The target was an HTH arsR-type domain-containing protein from Candidatus Bathyarchaeota archaeon.

Target sequence: MNEDLLIKALASPGRLKILRLLFQEKELNISQVGKKVKLPYKSVNQHLKILKKVGFVEEEKIGRIRIFRVKEENKKCEILRKLFET

Starting nanobody, numbered sequentially along the chain: QVQLQESGGGLVQTGGSLRLSCKASGRTSSILRVAWSRQAPGKQREFVASIRWDTGITYYSGSVKGRFTVSRDNAKETVYLQMNDLKPEDSAVYYCAAGPKTRYGFDIDNIDYWGRGTQVTVSS

In silico complex, binder last:
């Protein structure tokens, strides 16, 4: 994992809120994410791009709907899950 | 392999309702999602609604949101599409499709498991 990408993924309160939300909700579409964290689409989209690149989040498309969820096969996600439970 | 069979189509008046069924059989444990799509004559096939097999999480196209409801019955391995407030533009052959989780997610345009379709006709 690229260290600069990992630092970027963890250094944003907005990005951490999105990640915590996805651990709680199993999956959400991009509109739901923006609504719940109260961020505009452009900001949410950028955060999700970074979370995908680092390997914490995966995207699925169904028609025009963009769905995001935690990438459960990533072992580092278990560490993050425990962090958010405190 | 997964086998799919749609049923419940028919002729209905504008404002009416129909309930479609999609019975899945075979290796259903591999299914991530079941999706409904539809195709009218001379039109491209379009996404209608989907439901995640394990969680029941649903998504809808904008054209049907608020009028259609997708649901599942785990014991019967069946997915339903309740269609309310039907309009002539909803007339189409409705297909259900099932897809496993791929490395890059569920892709409705490249699904290997389609049903045969059921005709819905909405008269004015």
């Amino acid at each position: 994992m690229n260290e600069d990408l990992l630092i970027k993924a963890l250094a944003s309160p907005g990005r951490l809120k999105i990640l915590r939300l996805l651990f709680q909700e199993k999956e959400l579409n991009i509109s739901q994410v923006g609504k719940k964290v109260k961020l505009p689409y452009k900001s949410v989209n950028q955060h999700l791009k970074i979370l995908k690149k680092v390997g914490f989040v995966e995207e699925e498309k169904i028609g025009r709907i963009r769905i995001f969820r935690v990438k459960e096969e990533n072992k580092k996600c278990e560490i993050l899950r425990k962090l958010f439970e405190t | 392999q997964v086998q799919l069979q749609e049923s419940g189509g028919g002729l209905v008046q504008t404002g009416g309702s129909l309930r479609l069924s999609c019975k899945a059989s075979g290796r259903t444990s591999s299914i991530l999602r079941v999706a409904w799509s539809r195709q009218a004559p001379g039109k491209q096939r379009e996404f209608v609604a989907s439901i995640r097999w394990d969680t029941g999480i649903t998504y809808y196209s904008g054209s049907v949101k608020g009028r259609f409801t997708v649901s599942r019955d785990n014991a019967k391995e069946t997915v339903y599409l309740q269609m309310n407030d039907l309009k002539p533009e909803d007339s189409a052959v409705y297909y259900c499709a099932a897809g496993p989780k791929t490395r890059y997610g569920f892709d409705i345009d490249n699904i290997d498991y389609w049903g045969r379709g059921t005709q819905v006709t909405v008269s004015s």

Every structure and every effect on binding here was computed rather than measured.

## Step 1: K101L and F106Y

The binder carrying K101L and F106Y was set against the starting design, our first baseline, and its predicted binding was inferior. In CDR3, K101 had formed salt bridges with target E58 and E73, while F106 had rested on target E60 and I62, its backbone hydrogen bonding to E60. The variant had no reliable pose. Losing the salt bridges may have hurt, but the swaps could not be judged separately.

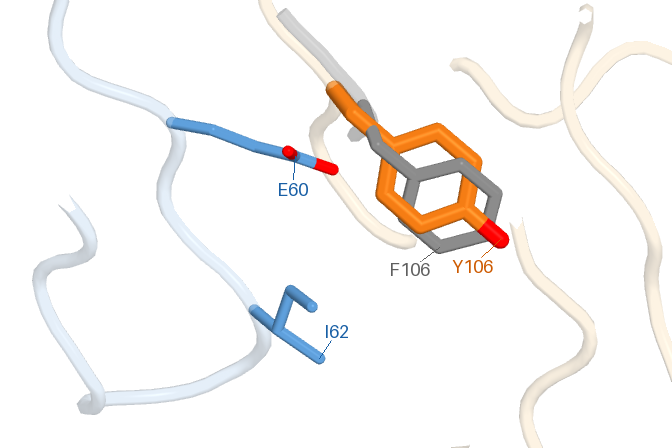
F106Y near target E60 and I62, with the old side chain gray, the new one orange and target residues blue. Each close-up shows one of several predicted models, with close polar atoms joined by dashes; the discussion ignores those that don't recur across predictions.

## Step 2: Y59P and Y104F

According to the prediction, Y59P with Y104F made the binder far worse at holding the target. Y59, in CDR2, had hydrogen bonded to target E27 and lain against E27, I65 and I67, whereas Y104, in CDR3, had only grazed target E59. No trustworthy pose emerged. Proline was the likelier culprit, since it removes both ring and hydroxyl and can distort a strand.

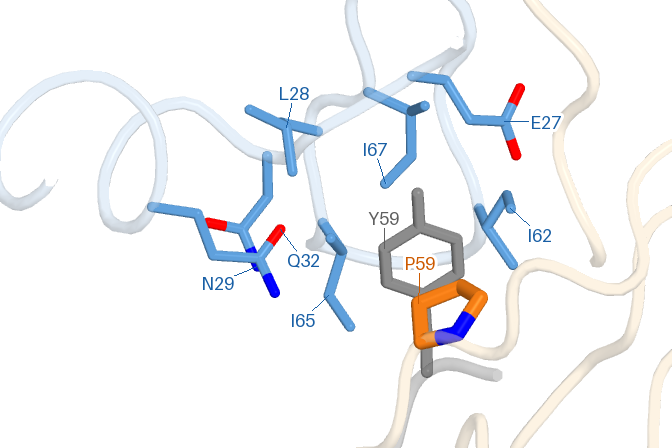
Y59P with target E27, L28, N29, Q32, I62, I65 and I67.

## Step 3: L32F and F106W

L32F plus F106W versus the baseline: stronger, as modelled. In CDR1, L32 had hardly reached target E60 and R69, but F32 settled against R69, plausibly because an aromatic face suits arginine's flat, charged end. Binder W106 lay against target E60, though without phenylalanine's backbone hydrogen bond or its contact with I62. Both swaps entered the baseline.

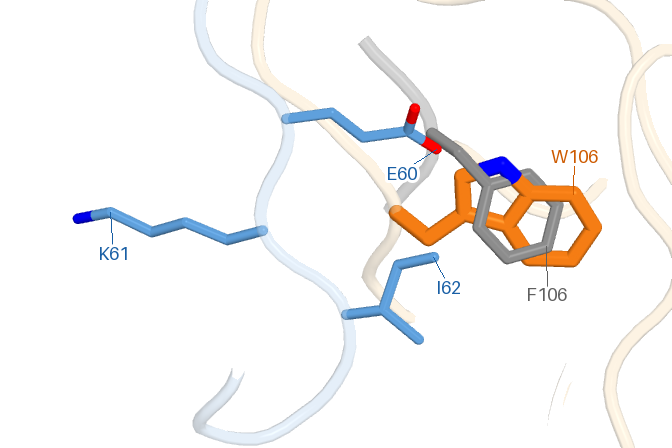
F106W beside target E60, K61 and I62.

## Step 4: I57Y, K101L and Y104S

Predicted affinity for the I57Y, K101L and Y104S variant went down. In CDR2, Y57 kept isoleucine's contact with target E27 and added a hydrogen bond to E25. Binder L101 traded the salt bridges to target E58 and E73 for packing against R69, and S104 found no steady partner. Meanwhile, binder F32 lost its hold on R69, so the leucine may have competed with it. None of these swaps was kept.

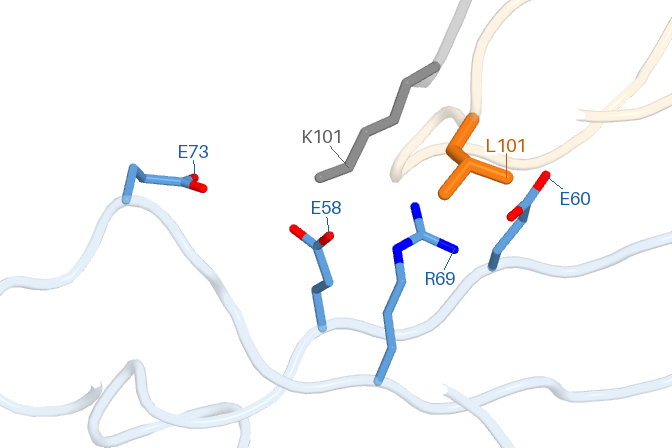
K101L among target E58, E60, R69 and E73.

## Step 5: G99N, P100G and Y104S

Here's what G99N, P100G and Y104S did to this binder: they raised its predicted affinity. CDR3 positions 99 and 100 had no lasting target contact before or after, but S104 now formed a backbone-to-backbone hydrogen bond with target K61. Binder R33 and S50 came off target I62, and binder R52 was no longer near the like charge of target R69.

Perhaps the altered loop could align better with the target's strand, since serine had made no such bond in step 4. All three swaps joined the baseline.

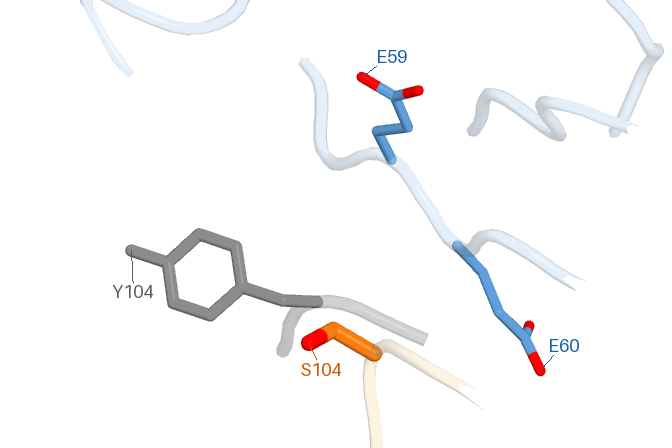
Y104S next to target E59 and E60.

## Step 6: F32L

Relative to the new baseline, F32L sharply lowered computed affinity. The restored leucine failed to hold target R69, and the neighboring binder residue, R33, shifted its packing from target E60 to I62. This lone swap showed that the phenylalanine mattered, perhaps both for covering R69 and for positioning R33. F32 stayed.

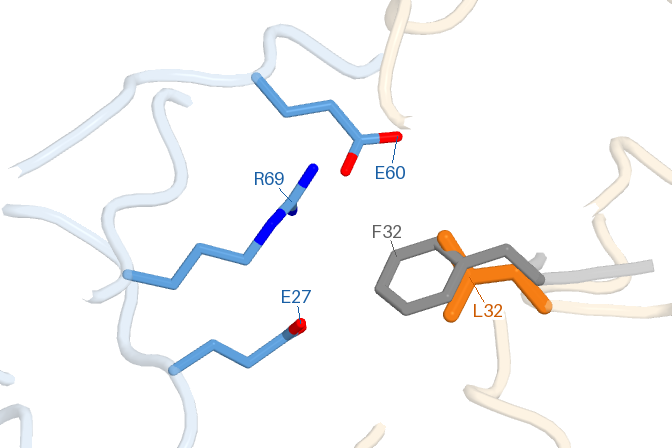
F32L with target E27, E60 and R69.

## Step 7: F32K and S104Y

When the F32K and S104Y variant was compared with the baseline, its modelled binding was far inferior. Binder K32 made no stable contact, and a positive side chain would be an unlikely partner for target R69. Binder Y104 merely brushed target E58, and the backbone bond to K61 disappeared. Either loss could have contributed, and both swaps were dropped.

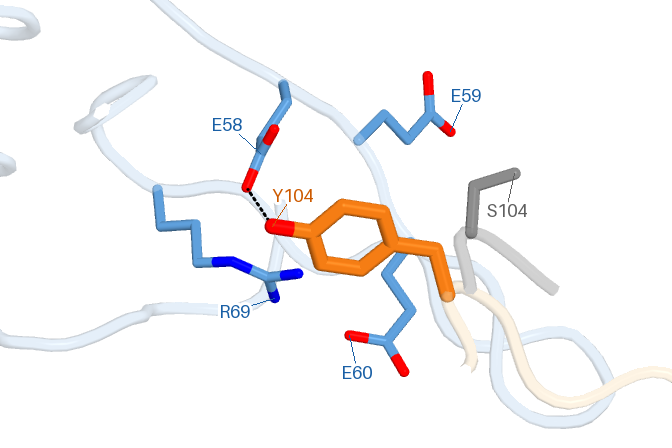
S104Y near target E58, E59, E60 and R69.

## Step 8: R52H, Y59L and W106I

Together, R52H, Y59L and W106I were predicted to leave the binder far less able to hold the target. In the baseline, CDR2's R52 formed a salt bridge with target E27, to which binder Y59 also hydrogen bonded. Binder W106 by now hydrogen bonded to target E60, packed against E60 and I62, and paired backbones with K61. The variant could not be placed reliably, perhaps because its shorter, largely uncharged side chains served those glutamates poorly.

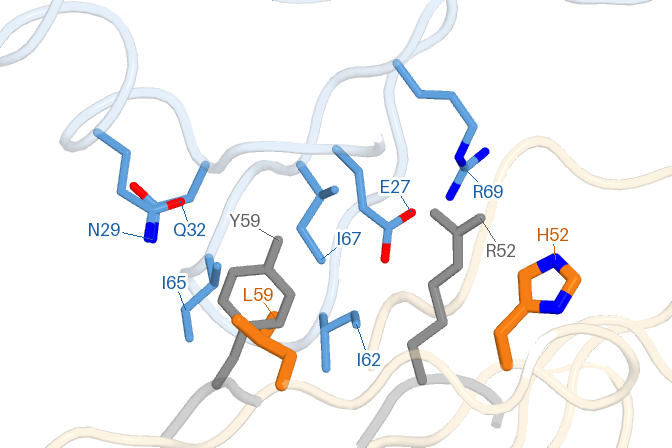
Y59L and R52H amid target residues including E27, N29, I65 and I67.

## Step 9: R33Y and S104F

R33Y with S104F against the baseline: far weaker, by prediction. R33, in CDR1, had formed salt bridges with target E27 and E60, which neutral tyrosine cannot do. Phenylalanine added bulk where binder S104 had met the backbone of target K61. With no dependable pose, the blame could not be divided, and the baseline stood.

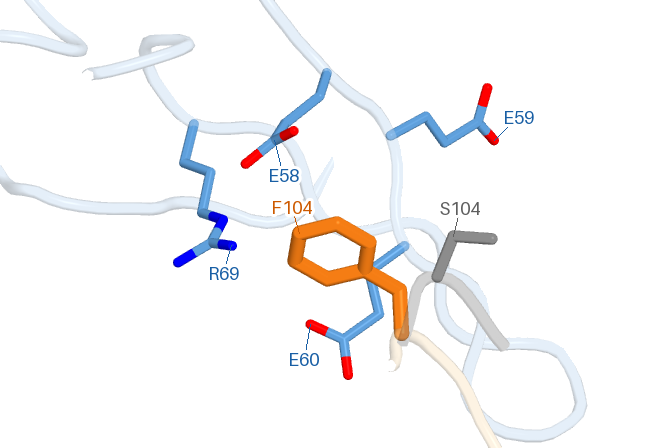
S104F beside target E58, E59, E60 and R69.

## Step 10: W106Y

Expected affinity for the W106Y variant fell. Tyrosine preserved the backbone bond to target K61 and the contact with I62, but gave up both hydrogen bonding and packing with E60. Binder S104 also lost its bond to K61. The larger indole apparently reached E60 and steadied the loop in a way that tyrosine did not, so W106 remained.

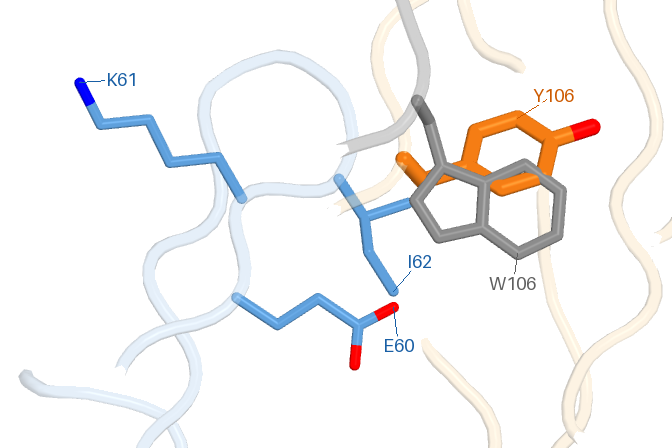
W106Y alongside target E60, K61 and I62.

## Step 11: F32Y and R33S

What did F32Y and R33S do to this binder? They lowered predicted affinity greatly. Y32 hydrogen bonded to target R69 instead of packing against it, while S33 lost the salt bridges to target E27 and E60. The binder shifted, and its R52 picked up E60, but the hydrogen bonds from its S104 to target K61 and its W106 to E60 broke. The new salt bridge seemingly could not make up for all that.

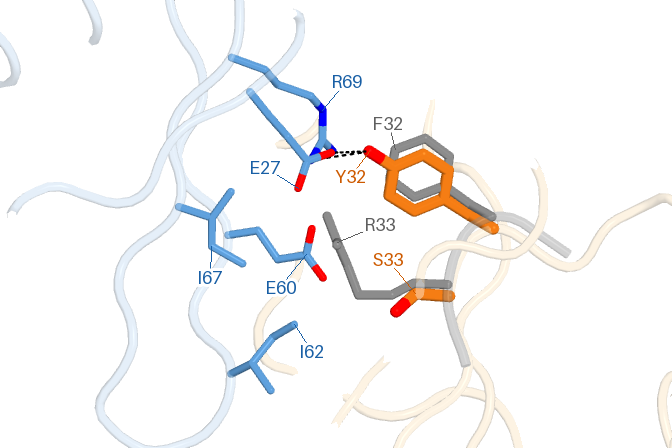
R33S and F32Y with target E27, E60, I62, I67 and R69.

## Step 12: A35E and Y59F

Starting from the same baseline, A35E and Y59F cut modelled affinity steeply. A35, in CDR1, had just skimmed target I62, and glutamate there put a negative charge near target E60. Binder F59 still packed against target E27, N29 and I67, and exchanged I65 for L28, but had no hydroxyl to bond with E27. CDR3's hydrogen bonds to target E60 and K61 also vanished. Charge repulsion and the missing hydroxyl were both plausible causes.

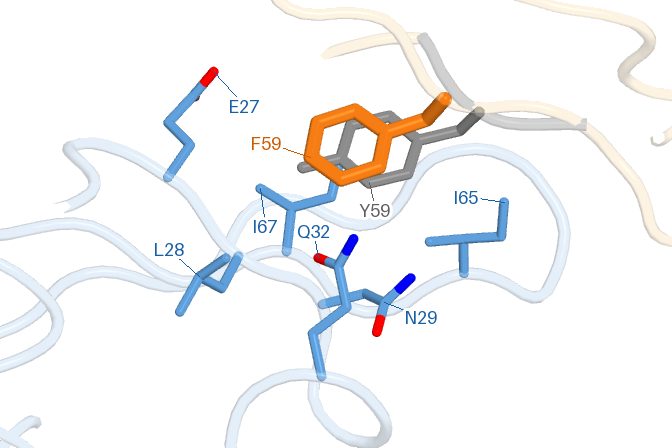
Y59F among target E27, L28, N29, Q32, I65 and I67.

## Step 13: A35M, Y59S and S104I

The A35M, Y59S and S104I variant was weighed against the baseline, and its computed binding proved much poorer. Serine removed the binder ring that had covered target E27, N29, I65 and I67. Methionine added bulk near target I62, and isoleucine put a branched side chain at the backbone link to target K61. No convincing pose was available to show which mattered most.

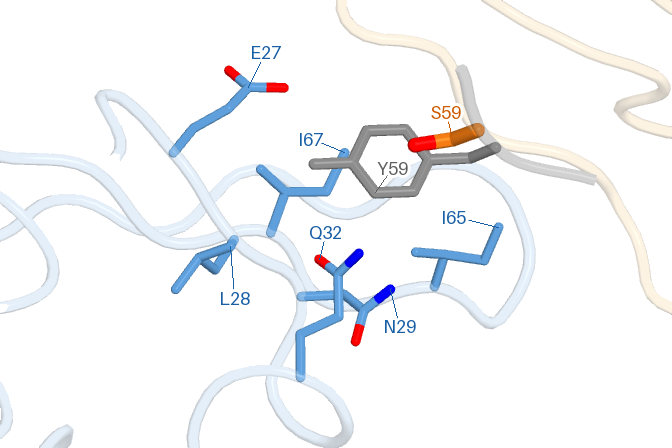
Y59S near target E27, L28, N29, Q32, I65 and I67.

## Step 14: F32L and W106F

By the prediction, F32L and W106F made the binder much worse at gripping the target. With step 3 undone, L32 only grazed target E60 and R69, F106 had no persistent contact, and binder S104 lost its bond to target K61. F106 had engaged the target in the starting design, which suggested that a residue's value depended on the loop around it. The baseline was unchanged.

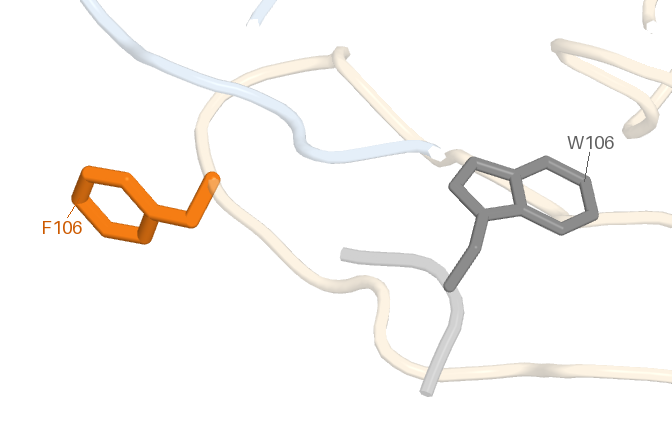
W106F, with the old binder laid onto the new pose and no target residue close enough to be drawn.

## Step 15: G105S

G105S versus the baseline: stronger predicted binding. In CDR3, glycine had lightly touched target E60 and K61, and serine lightly touched only K61, so the contacts did not explain the gain. One possibility is that serine, being less flexible, steadied the backbone between binder S104 and W106. The swap was carried into the baseline.

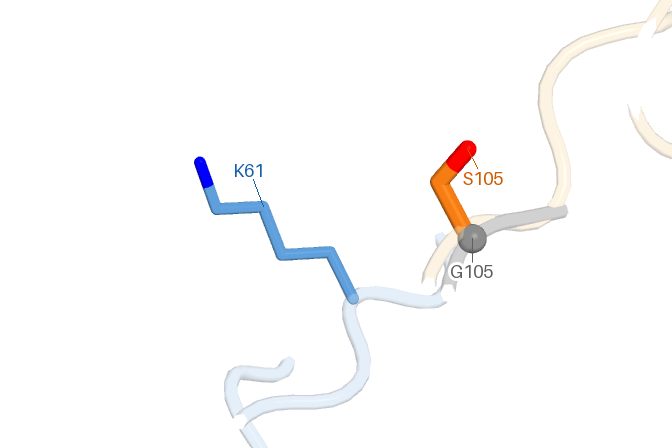
G105S next to target K61.

## Step 16: F32V

Computed affinity for the F32V variant dropped. Valine made no steady contact where the ring had met target R69, and binder R33 again moved its packing from target E60 to I62. Binder T102 came to rest against R69, apparently without making up the loss. As with leucine, being hydrophobic did not seem to be enough, and F32 was retained.

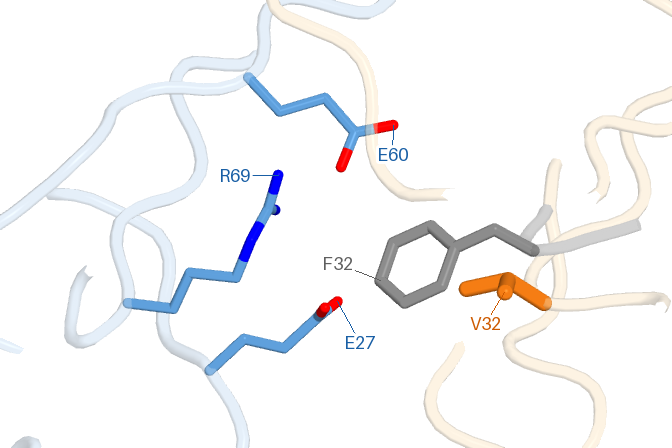
F32V beside target E27, E60 and R69.

## Step 17: S50E, I57V and S104L

Here's what S50E, I57V and S104L did: they greatly reduced expected affinity. In CDR2, S50 had sat at the edge of target I62 and I57 had leaned on target E27, while CDR3's S104 had bonded to target K61. A new acid beside a hydrophobic residue, on a surface rich in glutamates, may have been costly. Without a credible pose or separate swaps, that remained a guess.

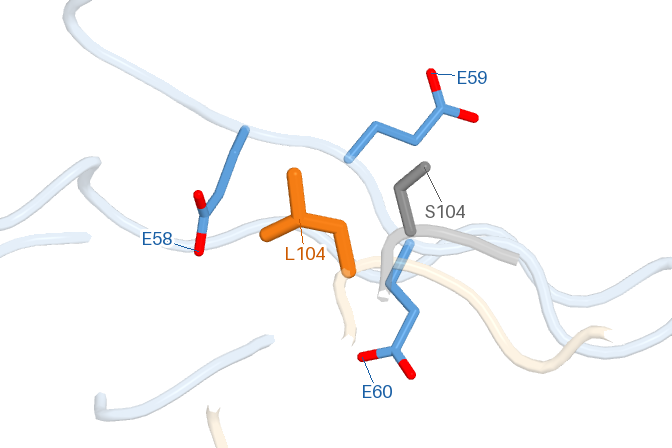
S104L with target E58, E59 and E60.

## Step 18: W106N

Against the baseline, W106N lowered predicted affinity. Asparagine kept the hydrogen bond to target E60, the backbone bond to K61 and the packing against I62, and binder R33 and S50 gained contact with I62 too. The contacts therefore did not account for the decline, though the smaller residue may have buried less surface. Tryptophan stayed.

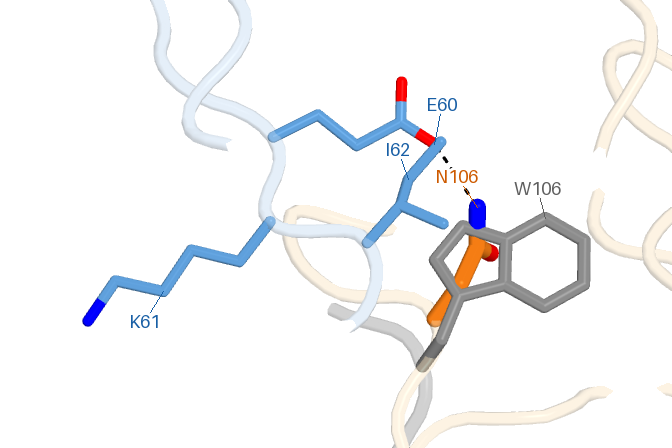
W106N near target E60, K61 and I62.

## Step 19: R33K

Set against the baseline, the R33K variant showed far inferior predicted binding. Lysine still formed salt bridges with target E27 and E60, but no longer packed against E60, which binder W106 now did. Binder R52 also came near the like charge of target R69. Charge alone thus appeared insufficient, and arginine's broad, flat guanidinium group probably fitted between the glutamates better. The swap was not kept.

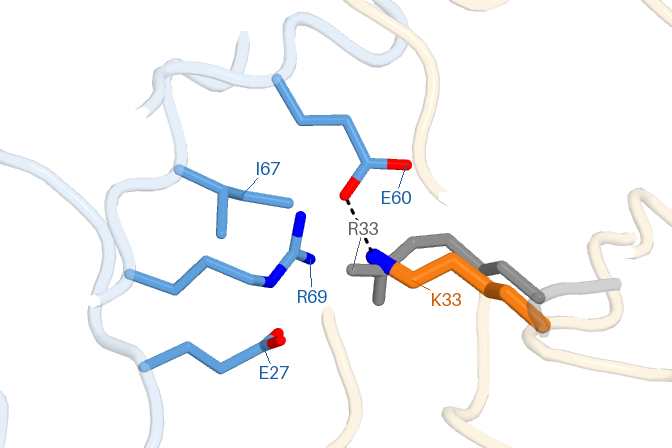
R33K among target E27, E60, I67 and R69.

## What this target wanted

The best design was the baseline from step 15, carrying L32F, G99N, P100G, Y104S, G105S and F106W. Its predicted binding was far better than the starting design's, and its interface was modelled with confidence.

Final sequence: QVQLQESGGGLVQTGGSLRLSCKASGRTSSIFRVAWSRQAPGKQREFVASIRWDTGITYYSGSVKGRFTVSRDNAKETVYLQMNDLKPEDSAVYYCAANGKTRSSWDIDNIDYWGRGTQVTVSS

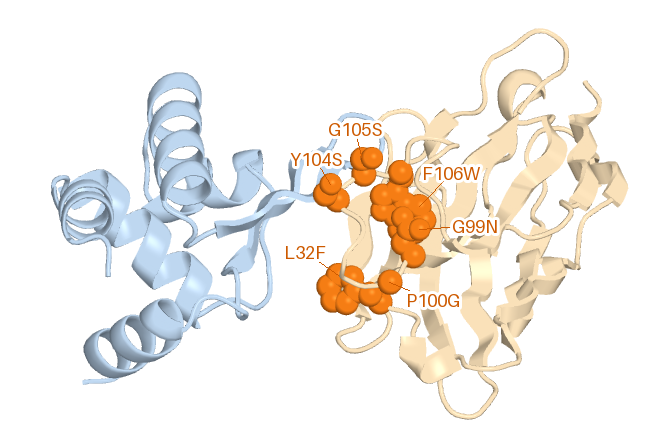
The final complex, with the target pale blue, the binder pale orange and the side chains that differ from the start as orange spheres.

In CDR1, the predictions favored phenylalanine at 32 to lie against target R69, and arginine specifically at 33 to span target E27 and E60. In CDR3, they favored tryptophan at 106 to engage target E60, K61 and I62, and serine over glycine at 105. Single swaps supported each of these choices. Serine at 104, paired with the backbone of target K61, was favored in the company of binder N99 and G100.

The rest of the modelled interface was less directly tested. Binder R52 offered target E27 a positive charge, and binder Y59 offered it a hydroxyl while its ring covered N29, I65 and I67. Binder I57 also leaned on E27. Framework F47, against target I62, G63 and I65, and binder T55, against target K26, were never varied.

The predictions argued against aliphatic residues at binder position 32, lysine at 33 and smaller residues at 106. More tentatively, because these swaps came in combinations, they disfavored acids at 35 or 50, leucine at 101, bulk at 104 and replacing Y59.